The target is an SDR family NAD(P)-dependent oxidoreductase from Clostridioides difficile.

Target sequence: MRKVALVVGGGRSLGEYLSKHLAKVGYNVAIADLNEDNAKKVAEEIKTEFGCKSVGYGCNAIDERQVISTVKAIENDFDRIDLLVYNAGVAVSNKLTDFGY

Starting nanobody, numbered sequentially along the chain: QVQLVESGGGLVQPGGSLRLSCAASGSLFGLSTMGWYRQAPGKQRELVAHIGLLGGTNYADSVKGRFTISRDNAKNTVYLQMNSLKPEDTAVYYCNERSLGVIINGRVIADGYESWGQGTQVTVSS

Computed backbone of the complex, before any changes:
Amino acid sequence: MRKVALVVGGGRSLGEYLSKHLAKVGYNVAIADLNEDNAKKVAEEIKTEFGCKSVGYGCNAIDERQVISTVKAIENDFDRIDLLVYNAGVAVSNKLTDFGY
Amino acid sequence: QVQLVESGGGLVQPGGSLRLSCAASGSLFGLSTMGWYRQAPGKQRELVAHIGLLGGTNYADSVKGRFTISRDNAKNTVYLQMNSLKPEDTAVYYCNERSLGVIINGRVIADGYESWGQGTQVTVSS
Repeated sequence: MRKVALVVGGGRSLGEYLSKHLAKVGYNVAIADLNEDNAKKVAEEIKTEFGCKSVGYGCNAIDERQVISTVKAIENDFDRIDLLVYNAGVAVSNKLTDFGY
Repeated sequence: QVQLVESGGGLVQPGGSLRLSCAASGSLFGLSTMGWYRQAPGKQRELVAHIGLLGGTNYADSVKGRFTISRDNAKNTVYLQMNSLKPEDTAVYYCNERSLGVIINGRVIADGYESWGQGTQVTVSS
């Protein structure tokens, strides 16, 4: 069964790049972003480019109620979550090199 | 690594009940999901019940209303209460744990893994 990655902040900038990279290396990708339209747009691009499952969700990650609702929706849609990538804060600029990209 | 030890299987008449337990040992990790899968002879392994990362439960349609999954985090143990058992519930039941991998702002905080128990037989025979 294909592993599932949840990318928080995955609808823009570095999060979008990480979401597409995870799809490229074999993950189905759930994309959570404050901007739901951005999350859905990236999910559609992933489906088109990589032919894997991807769904976008609007989620304010500091709102516990929204986080709970979003994780439940993802688990219902994908049946699993194997990897959490959190990229929604003020980023430390050199973290990408720690992944070996 | 995590070892999963299942117990509570056995032979039971239709309409009976069993309670399966699965204790995880050697693991004190953070977020994980736990669940039960089953495999009948000649069939593929299928999900029975699952507790998600935030405690949400999910059940196969064939067991809803009859089976209840629960988790004791202090004991790192998951349970499956099986009521109103039917012959079609006959299978080997496997405990599963999936540890969540976590990456925060480019830093690997936890590696993910998946562990399976050895299985416990449940036989429902008239």

All structures and binding effects here are computed predictions, not measurements.

## Round 1: G106→K

Q: The binder's G106, in CDR3, makes no steady contact with the target. How should G106→K rank against the baseline, the starting design?

A: Far below it in predicted binding. No reliable bound pose emerges. The lysine may bring an unwelcome charge near the target's L96, F99 and positively charged K95.

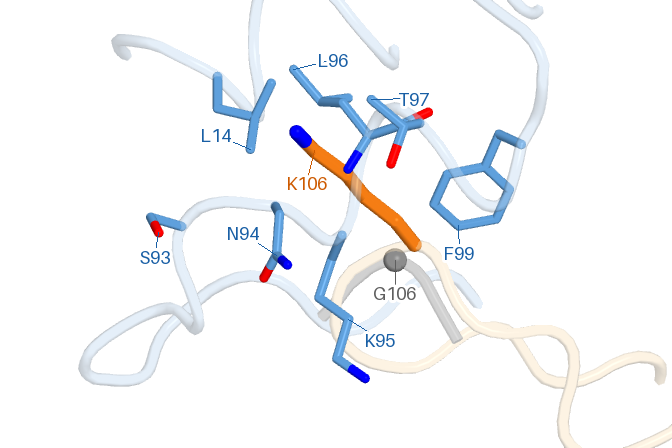
G106→K near the target's K95, L96 and F99, with the old side chain gray, the new one orange and target residues blue. Dashes in these pictures mark polar contacts in a single prediction; the description keeps to bonds found in a majority of the models.

## Round 2: E114→I

Q: E114, in the binder's CDR3, only grazes the target's R80. Would E114→I strengthen the grip?

A: No, the predicted grip is much weaker, and the binder finds no convincing placement. Even with little direct contact, the negative charge may help offset R80.

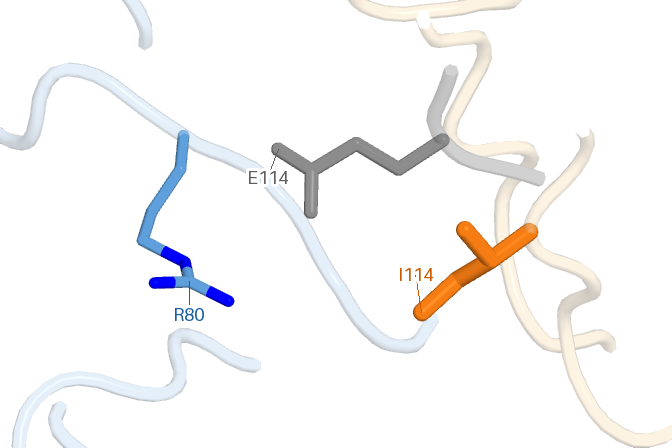
E114→I beside the target's R80.

## Round 3: L100→D

Q: The binder's L100, in CDR3, rests against the target's I81, D82, L83 and L84. What is the effect of L100→D on binding?

A: Strongly negative, by prediction, with no dependable pose. Aspartate probably pays heavily for placing a charge on a largely hydrophobic patch, next to the target's acidic D82.

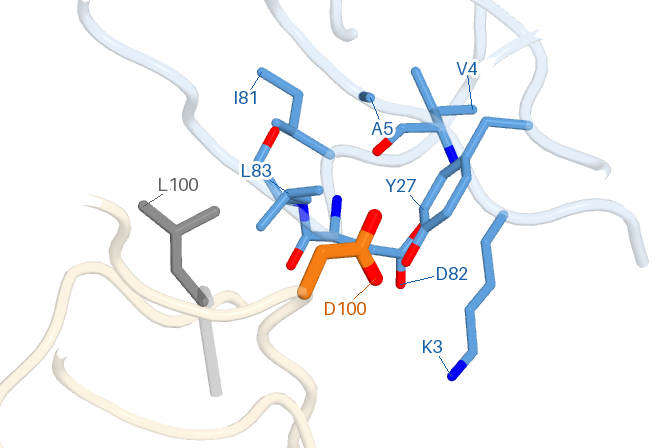
L100→D with the target's I81, D82 and L83.

## Round 4: V108→L

Q: V108, in the binder's CDR3, has no lasting target contact. How does V108→L fare against the baseline?

A: About equally in the prediction, so it is not kept. Leucine also stays clear of the target, which likely explains the tie. Elsewhere, the binder's G30 gains a backbone hydrogen bond with the target's F99, while the binder's I103 loses touch with the target's V85.

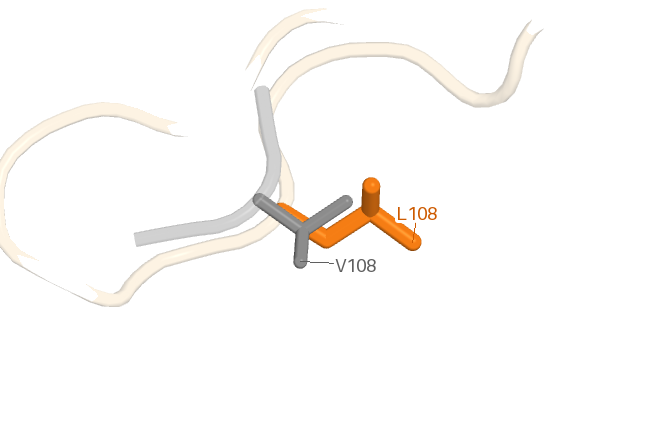
V108→L, with no target residue close enough to draw.

## Round 5: G101→Q

Q: The binder's G101, in CDR3, forms backbone hydrogen bonds with the target's D82 and L84, at the start of a strand. Is G101→Q an upgrade?

A: No, a large predicted downgrade, leaving the pose uncertain. Glycine probably lets the two backbones approach closely, and a long side chain may disturb that pairing.

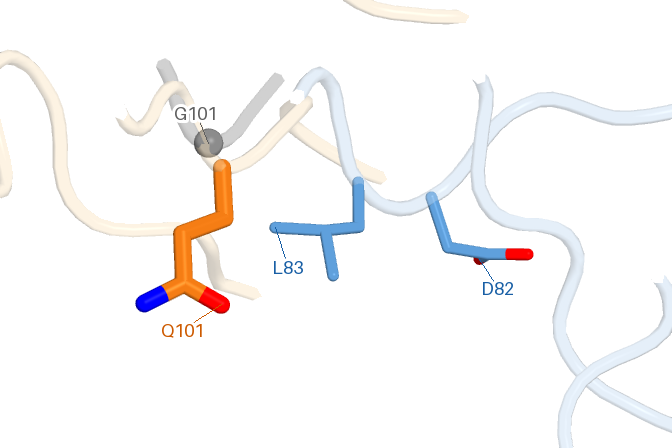
G101→Q by the target's D82 and L83.

## Round 6: R98→E

Q: R98, in the binder's CDR3, lies against the target's R80, bringing two positive charges together. Where should R98→E rank?

A: Far below the baseline in predicted binding, with no credible pose. An opposite charge looks attractive, but the target's D79 and D82 flank R80 and may repel it. The packing of arginine's hydrocarbon stem may also be missed.

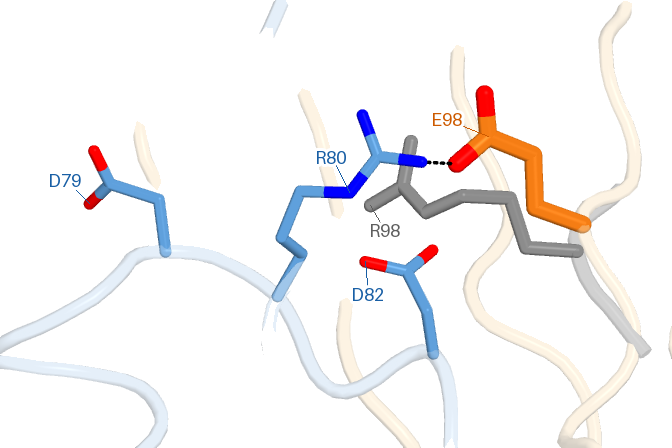
R98→E near the target's D79, R80 and D82.

## Round 7: G106→W

Q: The binder's G106 has no regular partner on the target. Would G106→W tighten the grip?

A: No, predicted binding stays roughly where it was, and glycine remains. Tryptophan reaches the target's L18, S93 and L96, while the binder's I103 leaves the target's V85. Bulk can be accommodated here, which suggests that lysine's problem is its charge.

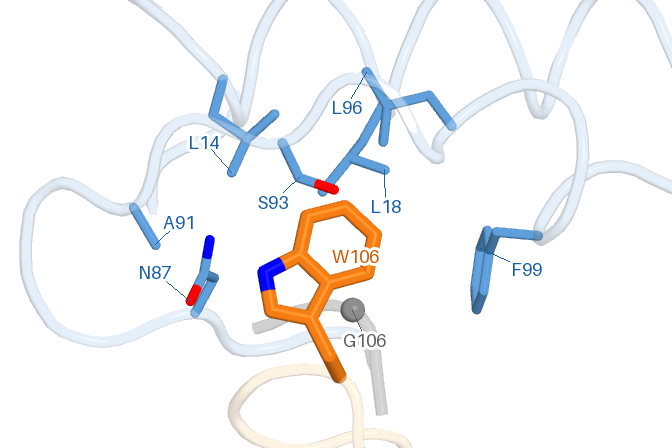
G106→W among the target's L18, S93 and L96.

## Round 8: R98→L

Q: The binder's R98 leans on the target's R80 despite their like charges. What does R98→L do to binding?

A: Neutral, as modelled, so it is not adopted. Leucine contacts the target's R80 and D82, and the pose shifts. The positive charge appears dispensable when a hydrophobic side chain supplies the packing.

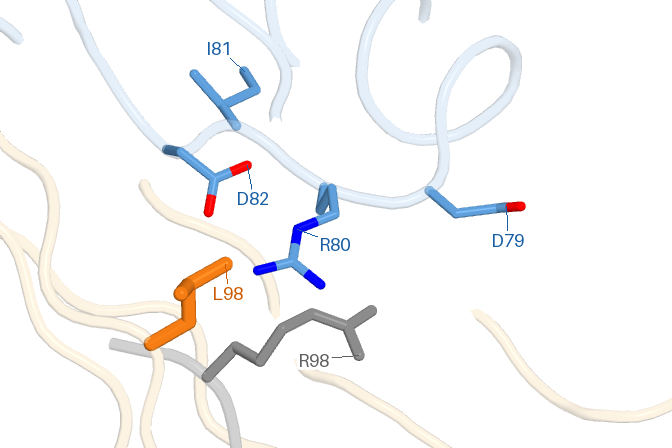
R98→L with the target's R80 and D82.

## Round 9: E114→D

Q: The binder's E114 just brushes the target's R80. How does E114→D compare with the baseline?

A: It is predicted to fare worse. Aspartate makes no steady target contact, although the binder's I104 picks up the target's L96. The charge is the same but the side chain is a carbon shorter, so reach toward R80 probably matters too.

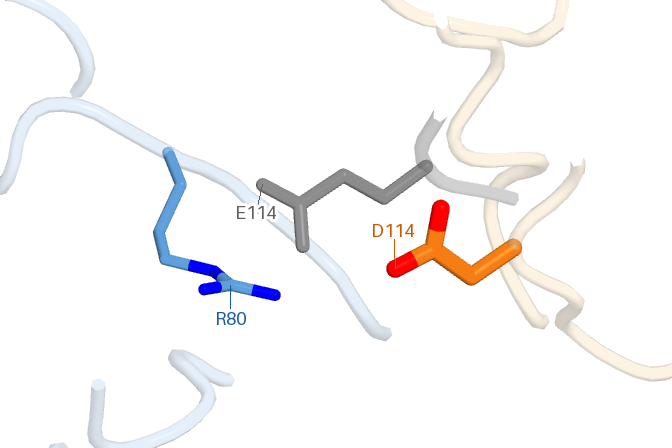
E114→D near the target's R80.

## Round 10: G52→N

Q: G52, in the binder's CDR2, makes only glancing contact with E75 on a target helix. Is G52→N an upgrade?

A: No, a steep predicted downgrade, with no settled pose. A side chain may crowd or reshape the loop where the binder's neighboring L53 hydrogen-bonds to E75 through its backbone.

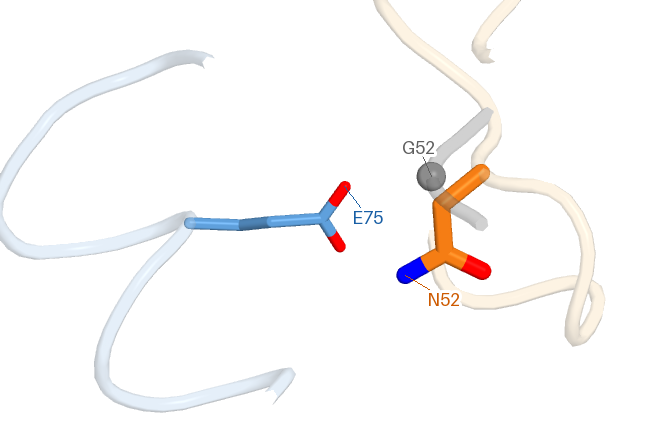
G52→N beside the target's E75.

## Round 11: R98→Q

Q: The binder's R98 sits against the like-charged R80 of the target. How should R98→Q rank?

A: Far below the baseline in the prediction, without a trustworthy pose. Glutamine and leucine both remove the charge, yet only leucine holds level. Nonpolar packing against R80 therefore seems more important than relieving repulsion.

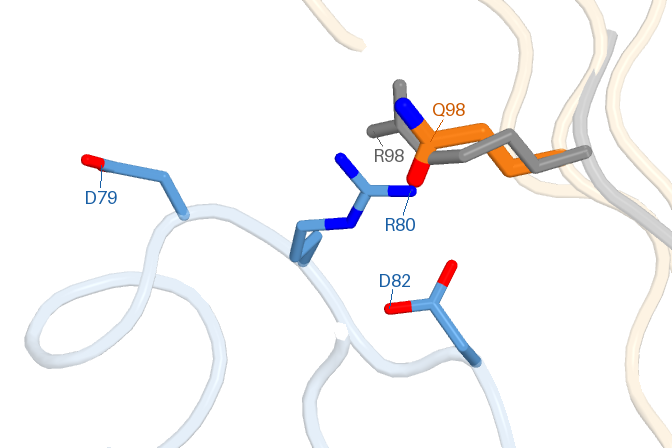
R98→Q by the target's D79, R80 and D82.

## Round 12: F29→P

Q: F29, in the binder's CDR1, makes no steady target contact. Would F29→P strengthen the grip?

A: Yes, predicted binding strengthens, and this becomes the baseline. Proline has no steady contact either, but the binder's E114 gains a salt bridge with the target's R80. Proline may stiffen CDR1 helpfully, though its own contacts do not explain the gain.

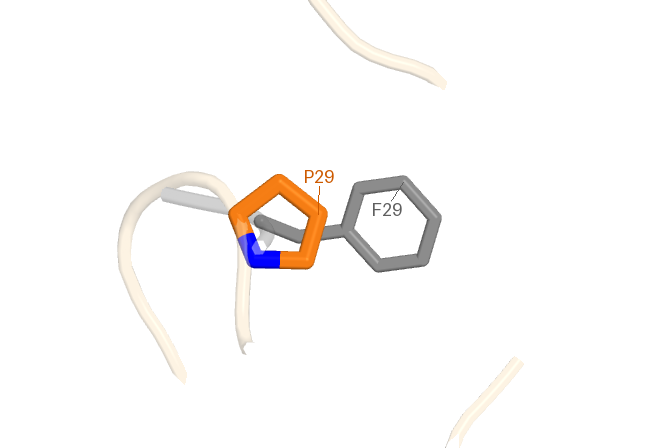
F29→P, with no target residue near enough to show.

## Round 13: L100→I

Q: In the baseline, now carrying P29, the binder's L100 covers the target's I81 through L84. What is the effect of L100→I?

A: Negative for predicted binding. Isoleucine keeps the target's I81 and D82 but loses L83 and L84. It is as large as leucine but branches nearer the backbone, so shape is the likely difference.

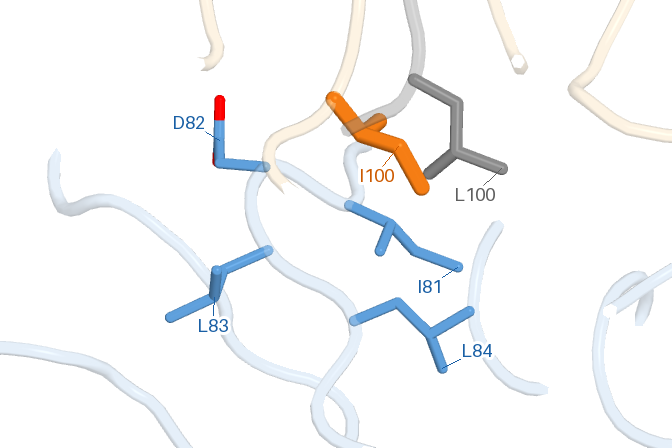
L100→I with the target's I81, D82, L83 and L84.

## Round 14: L100→T

Q: The binder's L100 nestles against the target's I81, D82, L83 and L84. How does L100→T fare?

A: Much worse than the baseline, by prediction. Threonine touches the same residues and hydrogen-bonds to the backbone of the target's I81. The binder's L31 and L54 gain contact with the target's F99, and L31 bonds to the target's Y101. However, the binder's L53 leaves I81 and the salt bridge to R80 disappears. The added bonds apparently cannot replace leucine's hydrophobic bulk.

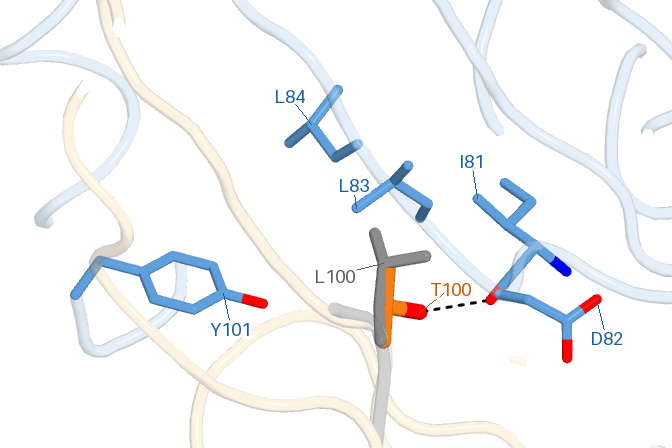
L100→T with the target's I81 through L84 and Y101.

## Round 15: G101→N

Q: The binder's G101 pairs its backbone with the target's D82 and L84. Is G101→N an upgrade?

A: No, a predicted downgrade. Asparagine preserves the pairing, adds a hydrogen bond to the backbone of the target's D82 and touches L83. The contacts do not explain the loss, but accommodating a side chain may strain the backbone here.

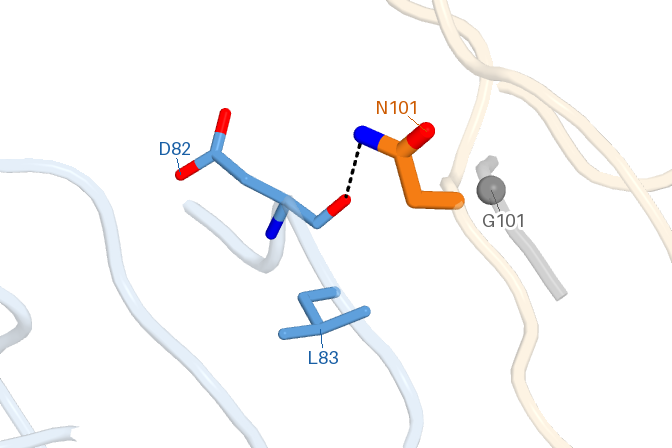
G101→N next to the target's D82 and L83.

## Round 16: H50→W

Q: H50, in the binder's CDR2, lightly touches the target's E75 and D79. Where should H50→W rank?

A: Above the baseline in predicted binding, so W50 joins P29. Tryptophan lies against the target's E75, D79 and R80, its larger ring probably filling space that histidine leaves open. The binder's L31 and L54 also gain contact with the target's L96 and K95, respectively.

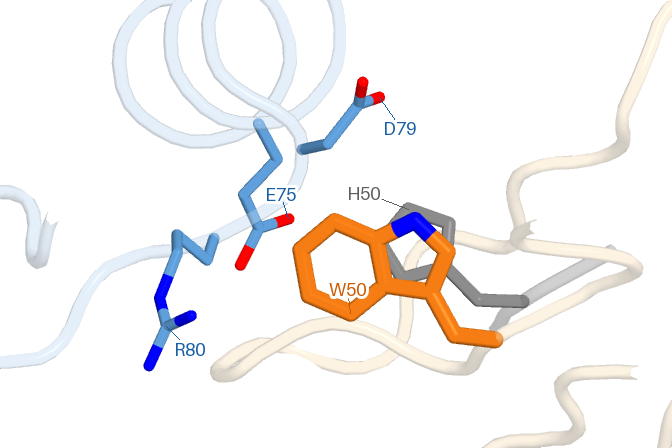
H50→W with the target's E75, D79 and R80.

## Round 17: L100→V

Q: With P29 and W50 in place, the binder's L100 still contacts the target's I81 through L84. Would L100→V improve the grip?

A: No, the modelled grip weakens. Valine keeps the target's I81, L83 and L84 but loses D82, and the new contacts with K95 and L96 vanish. Smaller and branched near the backbone, it probably fills the site less well.

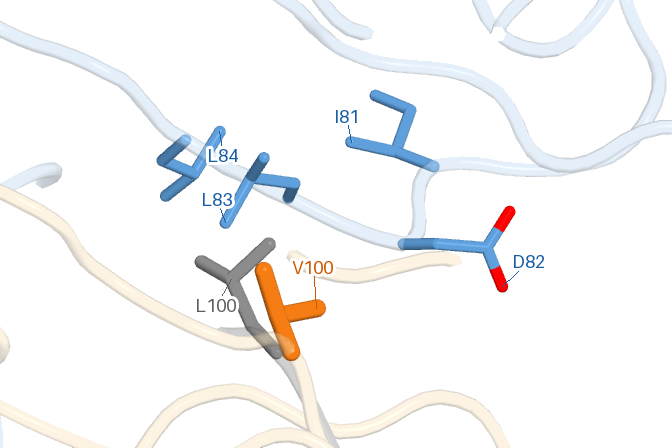
L100→V beside the target's I81, D82, L83 and L84.

## Round 18: N105→V

Q: N105, in the binder's CDR3, pairs backbones with the target's Y86, touches N87 and A88, and hydrogen-bonds to the A88 backbone. What is the effect of N105→V?

A: Strongly negative in the prediction. Valine retains only the Y86 pairing. The binder's R98 gains a salt bridge with the target's D82 and the binder's I103 touches the target's V85, but these do not compensate. Asparagine's amide likely anchors this end of the strand.

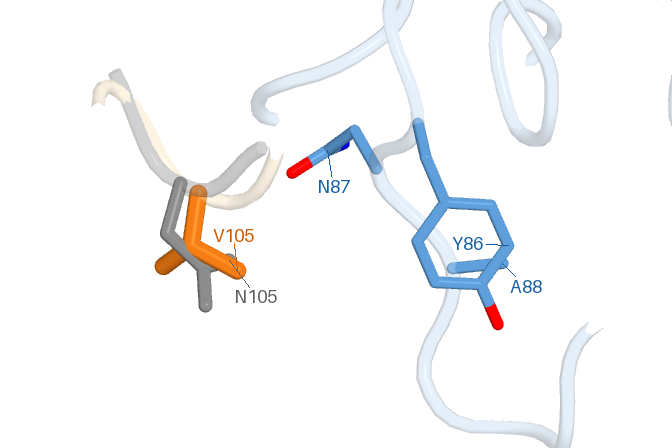
N105→V with the target's Y86, N87 and A88.

## Round 19: I104→Q

Q: The binder's I104, in CDR3, rests on the target's Y86. How does I104→Q fare against the baseline?

A: It is predicted to fare better and is kept. Glutamine also rests on Y86, so the contacts leave the gain unexplained. It may suit a partly exposed spot by lying along the ring with its amide toward water.

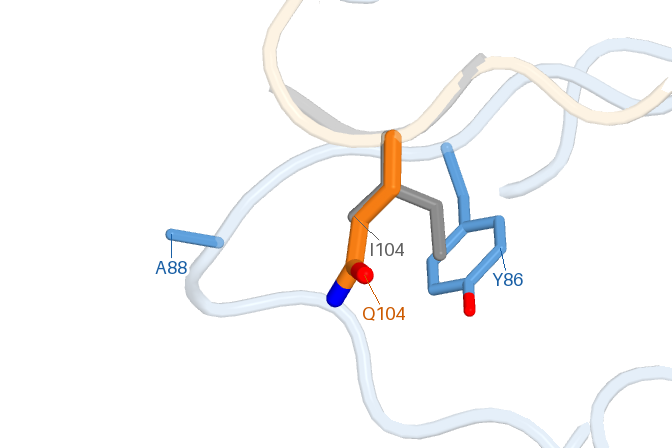
I104→Q near the target's Y86 and A88.

## What the target wants

The best design combines F29→P, H50→W and I104→Q. Its predicted binding is far better than the starting design's, and its interface is modelled with confidence.

Final sequence: QVQLVESGGGLVQPGGSLRLSCAASGSLPGLSTMGWYRQAPGKQRELVAWIGLLGGTNYADSVKGRFTISRDNAKNTVYLQMNSLKPEDTAVYYCNERSLGVIQNGRVIADGYESWGQGTQVTVSS

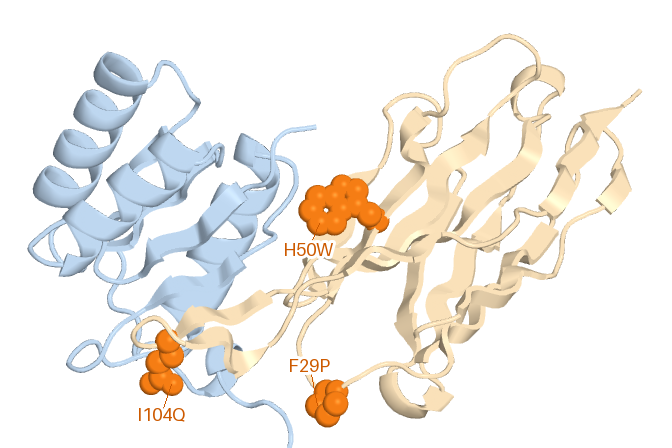
The whole final complex, with the target pale blue, the binder pale orange and the changed side chains as orange spheres.

The predictions favor a CDR3 that runs alongside the target's strand, with the binder's G101, I103 and N105 forming backbone hydrogen bonds to the target's D82, L84 and Y86. Among the residues tried, this stretch prefers leucine at 100 for hydrophobic fit, glycine at 101, glutamine at 104 and asparagine at 105 for its bond to the target's A88.

In CDR2, the predictions favor tryptophan at 50 against the target's E75 and D79, and glycine at 52. The binder's L53 and L54 add contacts with the target's I81 and the helix bearing V67, I68 and V71. Proline is preferred at 29 and touches the target's F99 in the final model. Near the target's R80, binder position 98 takes arginine or leucine, and 114 does best as glutamate.

The changes to avoid, according to the predictions, are polar or β-branched residues at binder position 100, larger residues at 52 or 101, glutamate or glutamine at 98, valine at 105, lysine at 106, and shortening or removing the acid at 114. Extra contacts alone are a poor guide, since several variants gain them with no predicted benefit.